Researcher: The surface this nanobody covers is mostly β-strand, with adjoining loops and a stretch near the N-terminus of the target, a DUF6265 domain-containing protein from Pseudomonadota.

The target sequence is: MIKLLKSAMIAAALLSGACAAQAQTAAPLAVATIDDAAWLAGRWVGEGFGGQMEEAWTPPVGGQMVGHFRYWRDGQPQFYEFLMMDVVEGGVRMRVKHFNPDMVGWEEKAEWVTFEPVSAGPDALIFNGLEIRREGADRIVMTIRLRHGETITEEILRFQRAPL

The starting nanobody is: QVQLVESGGGLVQAGGSLRLSCAASGSINLIFFMGWYRQAPGKQRELVAAIFVGGATEYGDFVKGRFTISRGNAKNTVYLQMNSLSVEDTAVYYCAALKFLLSGDLRMYWGQGTQVTVSS

Folding the sequences together gives this model.
Amino acid sequence: MIKLLKSAMIAAALLSGACAAQAQTAAPLAVATIDDAAWLAGRWVGEGFGGQMEEAWTPPVGGQMVGHFRYWRDGQPQFYEFLMMDVVEGGVRMRVKHFNPDMVGWEEKAEWVTFEPVSAGPDALIFNGLEIRREGADRIVMTIRLRHGETITEEILRFQRAPL
Amino acid sequence: QVQLVESGGGLVQAGGSLRLSCAASGSINLIFFMGWYRQAPGKQRELVAAIFVGGATEYGDFVKGRFTISRGNAKNTVYLQMNSLSVEDTAVYYCAALKFLLSGDLRMYWGQGTQVTVSS
């Protein structure tokens, strides 16, 4: 984030040479089973947006996985997330609620951030606006979509598996 | 929708000070950080200062302790105190807010900008 905050995320006003067509990607339909996400179970630590991150997921139970996310900078908590994945028509969906460090929630009672399914496989969970890709047993890369008006960029978040 | 309204720009002598204000309104409940960017003619827009929802701050390297970002009592307003200004600080200063969307994306919102001109 610090690098992104200091550089290209604001370059949207200079859209030089943006006549490149959006790639027409024939995305496959997602496989509709929560077990396709089971490899994400465990604790993951990384850096992003100029701070430190932790994400952890418990194994599938009842067709769902639940997890949490923590973000902090210089030892200061910034926010938390409660995360859930379940299966809907189209595949594995992820939903998120956010909280201040004092547990005051950001979303209204019946409101959440939703990452709609695109595809799921043994090495990747692809959602609209978020991709989680496996790099072996102990690393993952999350790519999150960032919008600047009509311009879209990506923030890349790298995580390593870690013990409790 | 988020609207960001800057104020406090203007002409100032080198060595002087200015305080910029930015008020956010609209759907502000998922804003992750707010901050200030600047753009001088012919240059890329660059981070000046950011403040995160939990209070942590970040500054561009060129700031070197001269500027301070803070948040107002009603957490929808941020300030930039700029001291020891030099001609190199002349630029349009933009308020920015980064928000989670319910559709899963992040979105950066921008104010219209306020001109800061430092004369010798």

Modeller: Every structure and binding effect we discuss is computed, and none is measured. Residues are numbered sequentially along each chain, without an antibody numbering scheme. Each variant carries one edit to the parent, meaning the best binder design so far.

Researcher: Does p.Phe33Tyr, in CDR1, reduce binding to the target?

Modeller: No, it is predicted to increase it, and this variant becomes the parent. Both rings rest against target Leu5. Tyrosine keeps the aromatic surface and adds a hydroxyl, which may suit a partly exposed position, but no new contact explains the gain.

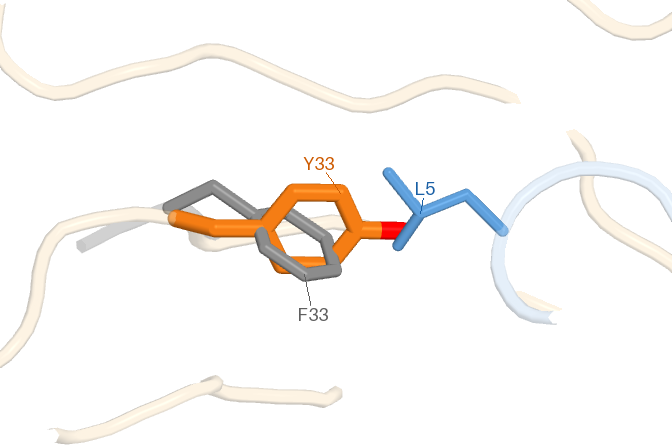
The p.Phe33Tyr edit beside target Leu5, with the old side chain gray, the new one orange and the target blue. In every panel, a dashed line is a polar contact in that particular model; the description keeps to bonds found in a majority of the models.

Researcher: Any binding penalty from p.Val53Tyr in CDR2?

Modeller: Yes, a predicted penalty, so valine stays. It fits against target Phe79 and Trp106, whereas tyrosine lies on target Asn100. Binder Gly54 and Gly55 also lose their backbone hydrogen bonds to target Gln78, although binder Leu30 picks up target Trp106. The ring seems too large to let CDR2 sit as before.

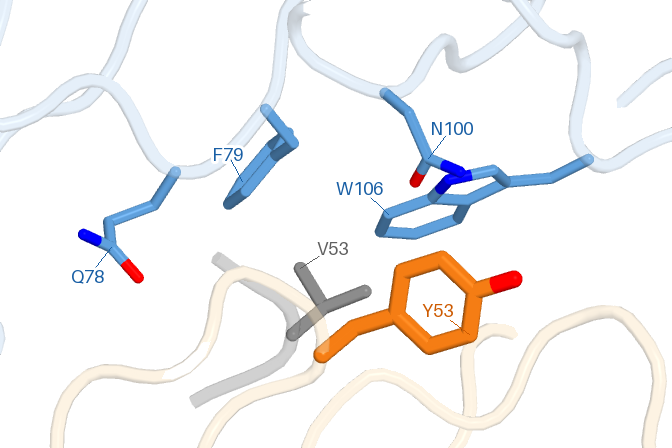
The p.Val53Tyr edit with target Gln78, Phe79, Asn100 and Trp106.

Researcher: Does p.Glu58Trp reduce the binder's affinity for the target?

Modeller: Yes, it reduces the modelled affinity and is not kept. In the parent, this CDR2 glutamate forms salt bridges with target Lys6 and Arg73. Uncharged tryptophan cannot replace them and meets target Phe49 instead. The binder framework also loses contacts with target Leu5, Lys6 and Met9, suggesting that the glutamate helps hold that N-terminal stretch.

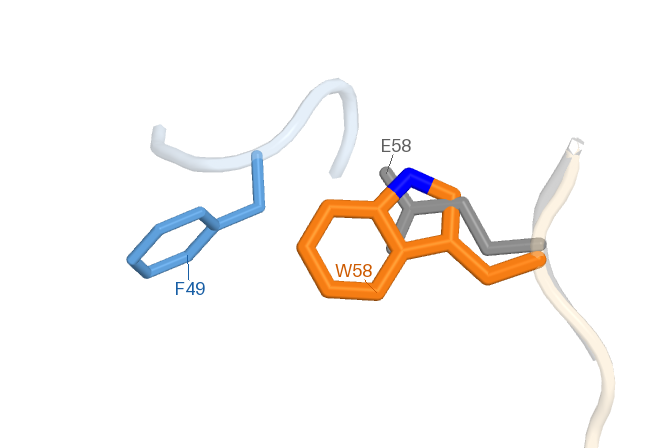
The p.Glu58Trp edit with target Phe49, the old binder laid onto the new pose.

Researcher: Does the p.Leu30Ser variant retain less affinity than the parent?

Modeller: Yes, it is expected to retain less, so leucine remains. This CDR1 side chain lies against target Glu107 in the parent, while serine touches target Trp106. Binder Val53 comes away from target Phe79 and Trp106, and binder Leu47 from target Leu5. Leucine's bulk may support packing beyond its own position.

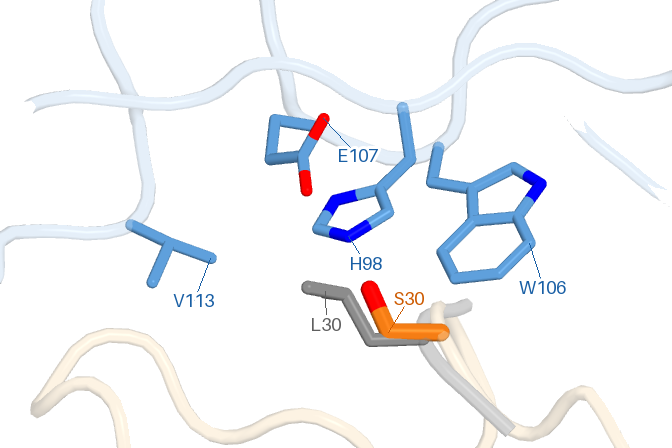
The p.Leu30Ser edit with target His98, Trp106, Glu107 and Val113.

Researcher: Would dropping p.Gly104His from the panel mean missing a better binder?

Modeller: No, drop it; predicted binding declines sharply. This CDR3 glycine makes a backbone hydrogen bond with the backbone of target Thr114. With histidine, the binder cannot be placed reliably, so there are no new contacts to interpret. The loop may need glycine's small size or unusual backbone angles.

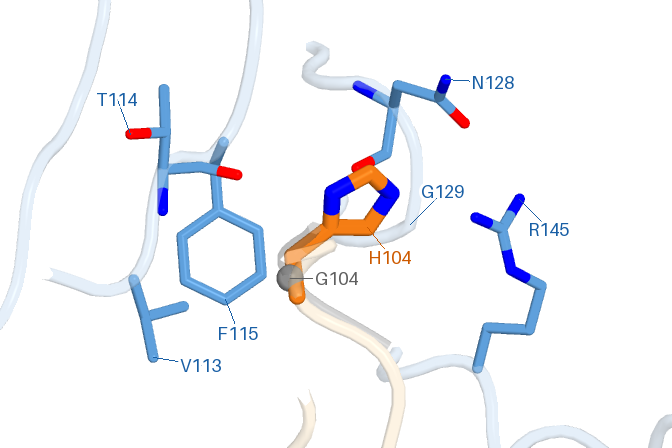
The p.Gly104His edit with target Val113, Thr114, Phe115, Asn128, Gly129 and Arg145.

Researcher: Does p.Arg107Gln, also in CDR3, reduce binding?

Modeller: No, computed binding holds, and the parent is unchanged. Binder Arg107 lies against target Arg147, putting two positive charges close together. Glutamine keeps the contact without the charge and hydrogen-bonds to that residue's backbone, while binder Leu30 gains target Trp106. It looks tidier, but the like charges apparently cost little.

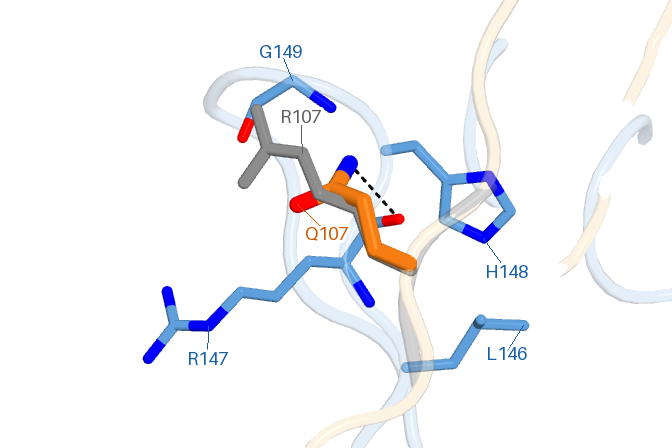
The p.Arg107Gln edit with target Leu146, Arg147, His148 and Gly149.

Researcher: Any binding penalty from p.Leu106Met?

Modeller: None is predicted, and no bonus either, so leucine stays. At this CDR3 position, both side chains nestle against target Phe49, Ile144 and Leu146, and the backbone pairs with those of target Arg145 and Arg147. A hydrophobic residue of similar size seems to serve that patch equally well.

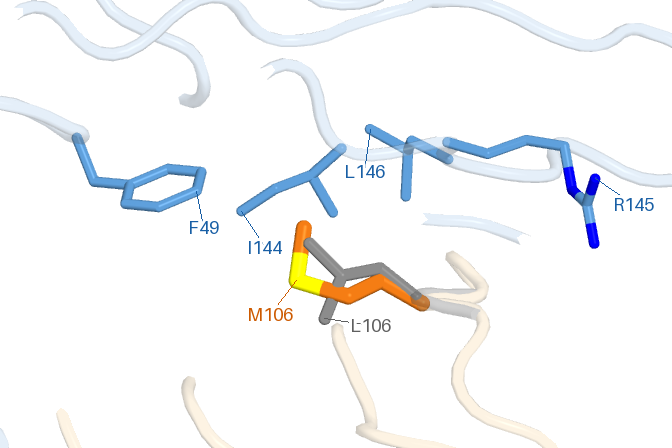
The p.Leu106Met edit with target Phe49, Ile144, Arg145 and Leu146.

Researcher: Does p.Tyr59Trp reduce the binder's affinity?

Modeller: No, it leaves predicted affinity about as it is, and the parent stands. This CDR2 tyrosine only grazes target Lys6, and tryptophan finds no consistent partner. The position is probably too peripheral for a larger ring to matter.

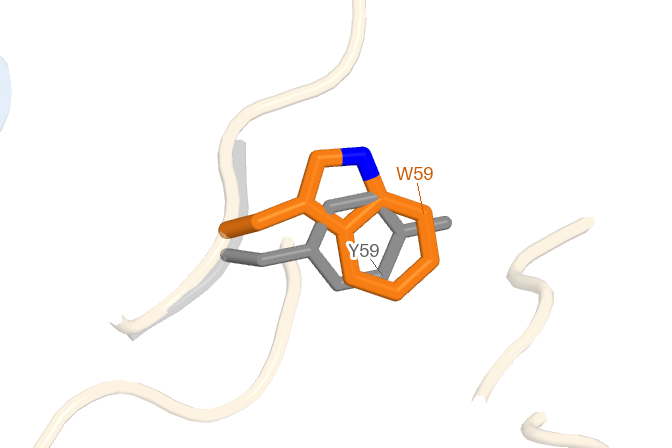
The p.Tyr59Trp edit, with no target residue near enough to draw.

Researcher: Does the p.Gly54Asp variant retain less affinity than the parent?

Modeller: Yes, far less in the prediction, so glycine is retained. Its backbone hydrogen-bonds to target Gln78, whereas the aspartate variant has no dependable pose. Adding a charged side chain could crowd the target or strain this part of CDR2, though the contacts cannot say which.

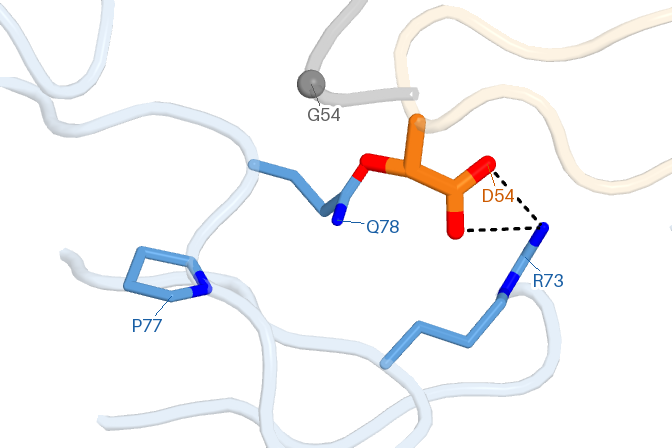
The p.Gly54Asp edit with target Arg73, Pro77 and Gln78.

Researcher: If I leave out p.Leu106Glu, do I miss a better binder?

Modeller: No, leave it out; modelled binding falls steeply. Glutamate keeps target Leu146 and the backbone bond to target Arg147, but loses target Phe49, Ile144 and Arg145. The binder shifts, giving up contacts with target Leu5 and Met9 too. Since methionine is tolerated, the likely problem is placing a charge on a hydrophobic patch.

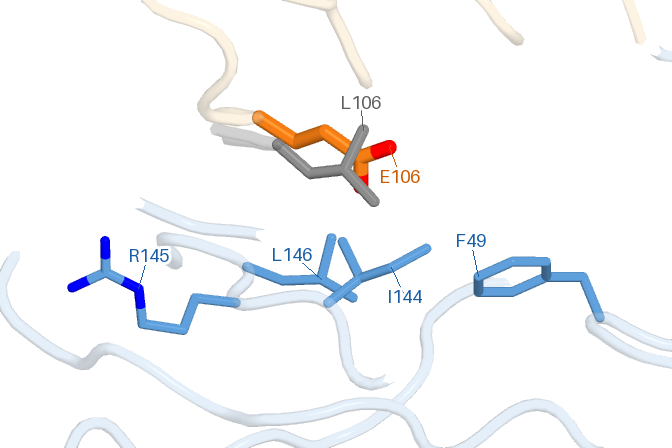
The p.Leu106Glu edit with target Phe49, Ile144, Arg145 and Leu146.

Researcher: Does p.Arg107Asn reduce binding to the target?

Modeller: No, binding is predicted to hold, and the parent stays. Asparagine still leans on target Arg147, and binder Leu30 again gains target Trp106. As with glutamine, removing the positive charge brings no clear benefit, and arginine's length appears dispensable.

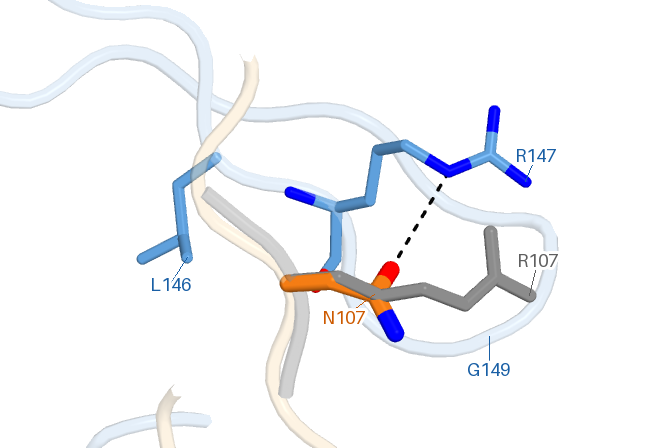
The p.Arg107Asn edit with target Leu146, Arg147 and Gly149.

Researcher: Any binding penalty from p.Gly55Lys in CDR2?

Modeller: None in the computed result, and no bonus, so it is not carried forward. The backbone hydrogen bond to target Gln78 survives, though binder Leu47 loses target Leu5. Lysine presumably points toward solvent. Neighbouring glycines can share a partner yet differ in what they tolerate.

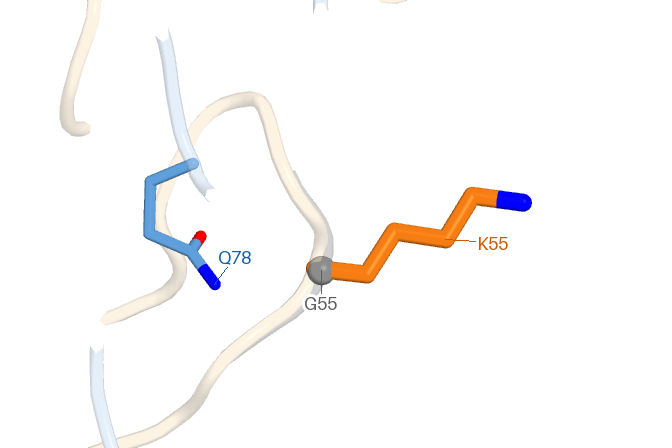
The p.Gly55Lys edit with target Gln78.

Researcher: Does p.Lys99Ser, in CDR3, reduce the binder's affinity?

Modeller: No, it raises predicted affinity and joins p.Phe33Tyr in the parent. Neither lysine nor serine makes lasting contact with the target. Binder Leu30 gains target Trp106, but that also happens in variants that do not improve, so the contacts leave the result unexplained. A small, neutral residue might help the loop settle.

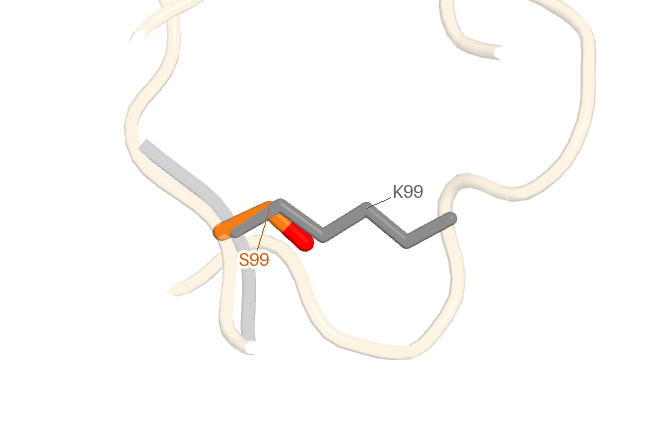
The p.Lys99Ser edit, with no target residue within drawing range.

Researcher: On this new parent, does the p.Leu106Met variant retain less affinity?

Modeller: No, it is expected to retain about the same, and leucine again stays. Methionine preserves the hydrophobic contacts and backbone pairing and now reaches target Glu155, while binder Arg107 gains a hydrogen bond to the backbone of target Gly149. Extra contacts need not improve a design.

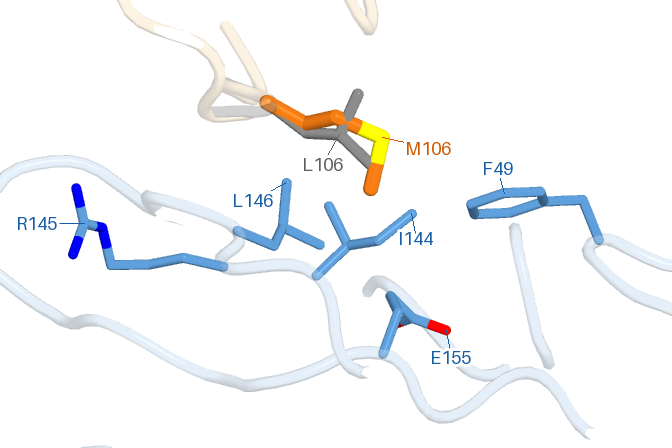
The p.Leu106Met edit with target Phe49, Ile144, Arg145, Leu146 and Glu155.

Researcher: Would taking p.Phe32Ser off the panel mean missing a better binder?

Modeller: No, take it off; predicted binding declines. This CDR1 phenylalanine spans target Phe79 and Trp106, and serine keeps only Trp106. A short polar side chain probably covers too little of that aromatic surface.

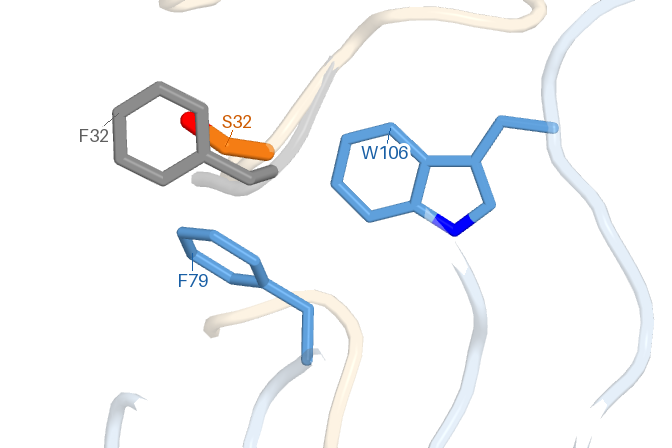
The p.Phe32Ser edit with target Phe79 and Trp106.

Researcher: Does p.Phe100Thr reduce binding?

Modeller: Yes, it greatly reduces computed binding, so phenylalanine stays. This CDR3 ring sits against target Phe79, His98 and Trp106, and threonine holds none of them. The pose moves: binder Asn29, Phe32 and Phe52 lose contacts with target Trp106, Phe79 and Tyr71, respectively. New contacts with target Asn100, Val113 and His148 do not compensate, suggesting that the ring anchors the binder's orientation.

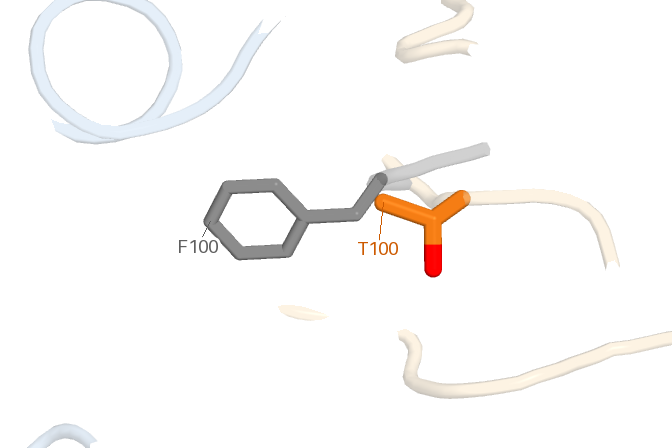
The p.Phe100Thr edit, with the old binder laid onto the new pose and no target residue near enough to draw.

Researcher: Any binding penalty from p.Asp105Gly in CDR3?

Modeller: None; it's a predicted bonus, and the edit enters the parent. Aspartate forms salt bridges with target Arg145 and Arg147, whereas glycine merely brushes target Phe115, Gly129, Ile144 and Arg145. However, binder Gly104 regains its backbone bond to target Thr114, and binder Met108 meets target His148. Glycine may let the loop seat more closely, outweighing the lost salt bridges.

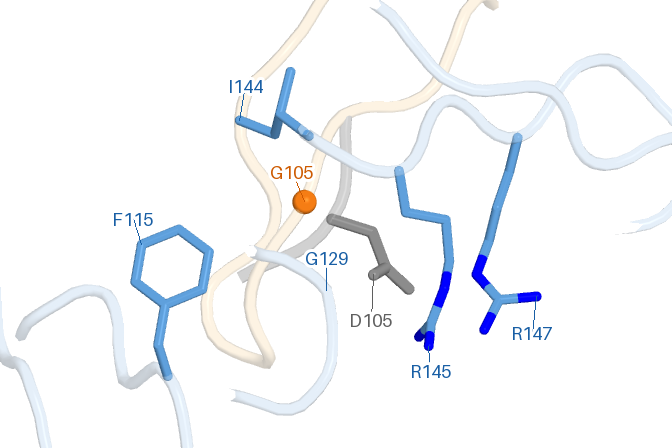
The p.Asp105Gly edit with target Phe115, Gly129, Ile144, Arg145 and Arg147.

Researcher: Does p.Arg107Glu reduce the binder's affinity?

Modeller: No, modelled affinity is about the same, so arginine remains. Glutamate touches target Arg147 without forming a salt bridge, and the hydrogen bond to the backbone of target Gly149 is lost. Positive, neutral and negative residues all fare alike here, perhaps because water screens the charges.

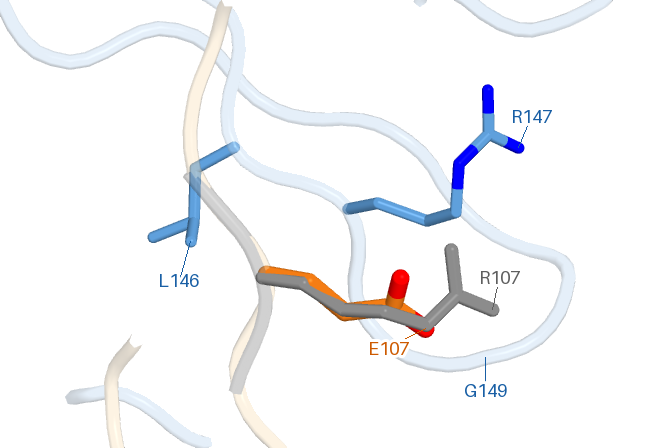
The p.Arg107Glu edit with target Leu146, Arg147 and Gly149.

Researcher: Which design comes out best overall?

Modeller: The p.Phe33Tyr/p.Lys99Ser/p.Asp105Gly variant. It is predicted to bind far better than the start, with a confidently modelled interface.

Its sequence is: QVQLVESGGGLVQAGGSLRLSCAASGSINLIFYMGWYRQAPGKQRELVAAIFVGGATEYGDFVKGRFTISRGNAKNTVYLQMNSLSVEDTAVYYCAALSFLLSGGLRMYWGQGTQVTVSS

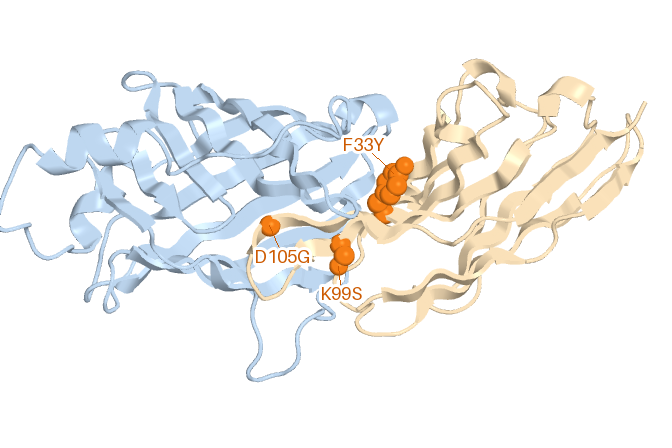
The whole final complex, with the target pale blue, the binder pale orange and the side chains that differ from the start as orange spheres.

Researcher: So what does this target want from a binder?

Modeller: The predictions favor hydrophobic cover on two patches. Around target Phe79 and Trp106, that means aromatic rings at binder positions 100 and 32, a compact valine at 53 and leucine at 30. On target Phe49, Ile144 and Leu146, it means leucine or methionine at binder position 106.

Around those patches, they favor CDR3 backbone pairing with target Thr114, Arg145 and Arg147, CDR2 backbone bonds to target Gln78, and glycines at binder positions 54, 104 and 105. Binder Glu58 supplies an acidic partner for target Arg73. Tyrosine at binder position 33 and serine at 99 are preferred too, although neither is a steady contact in the final complex.

Binder positions 55, 59 and 107 tolerate the replacements tried. The predictions argue against small polar residues at 30, 32 or 100, bulky rings at 53 or 58, an acid at 54 or 106, and histidine at 104.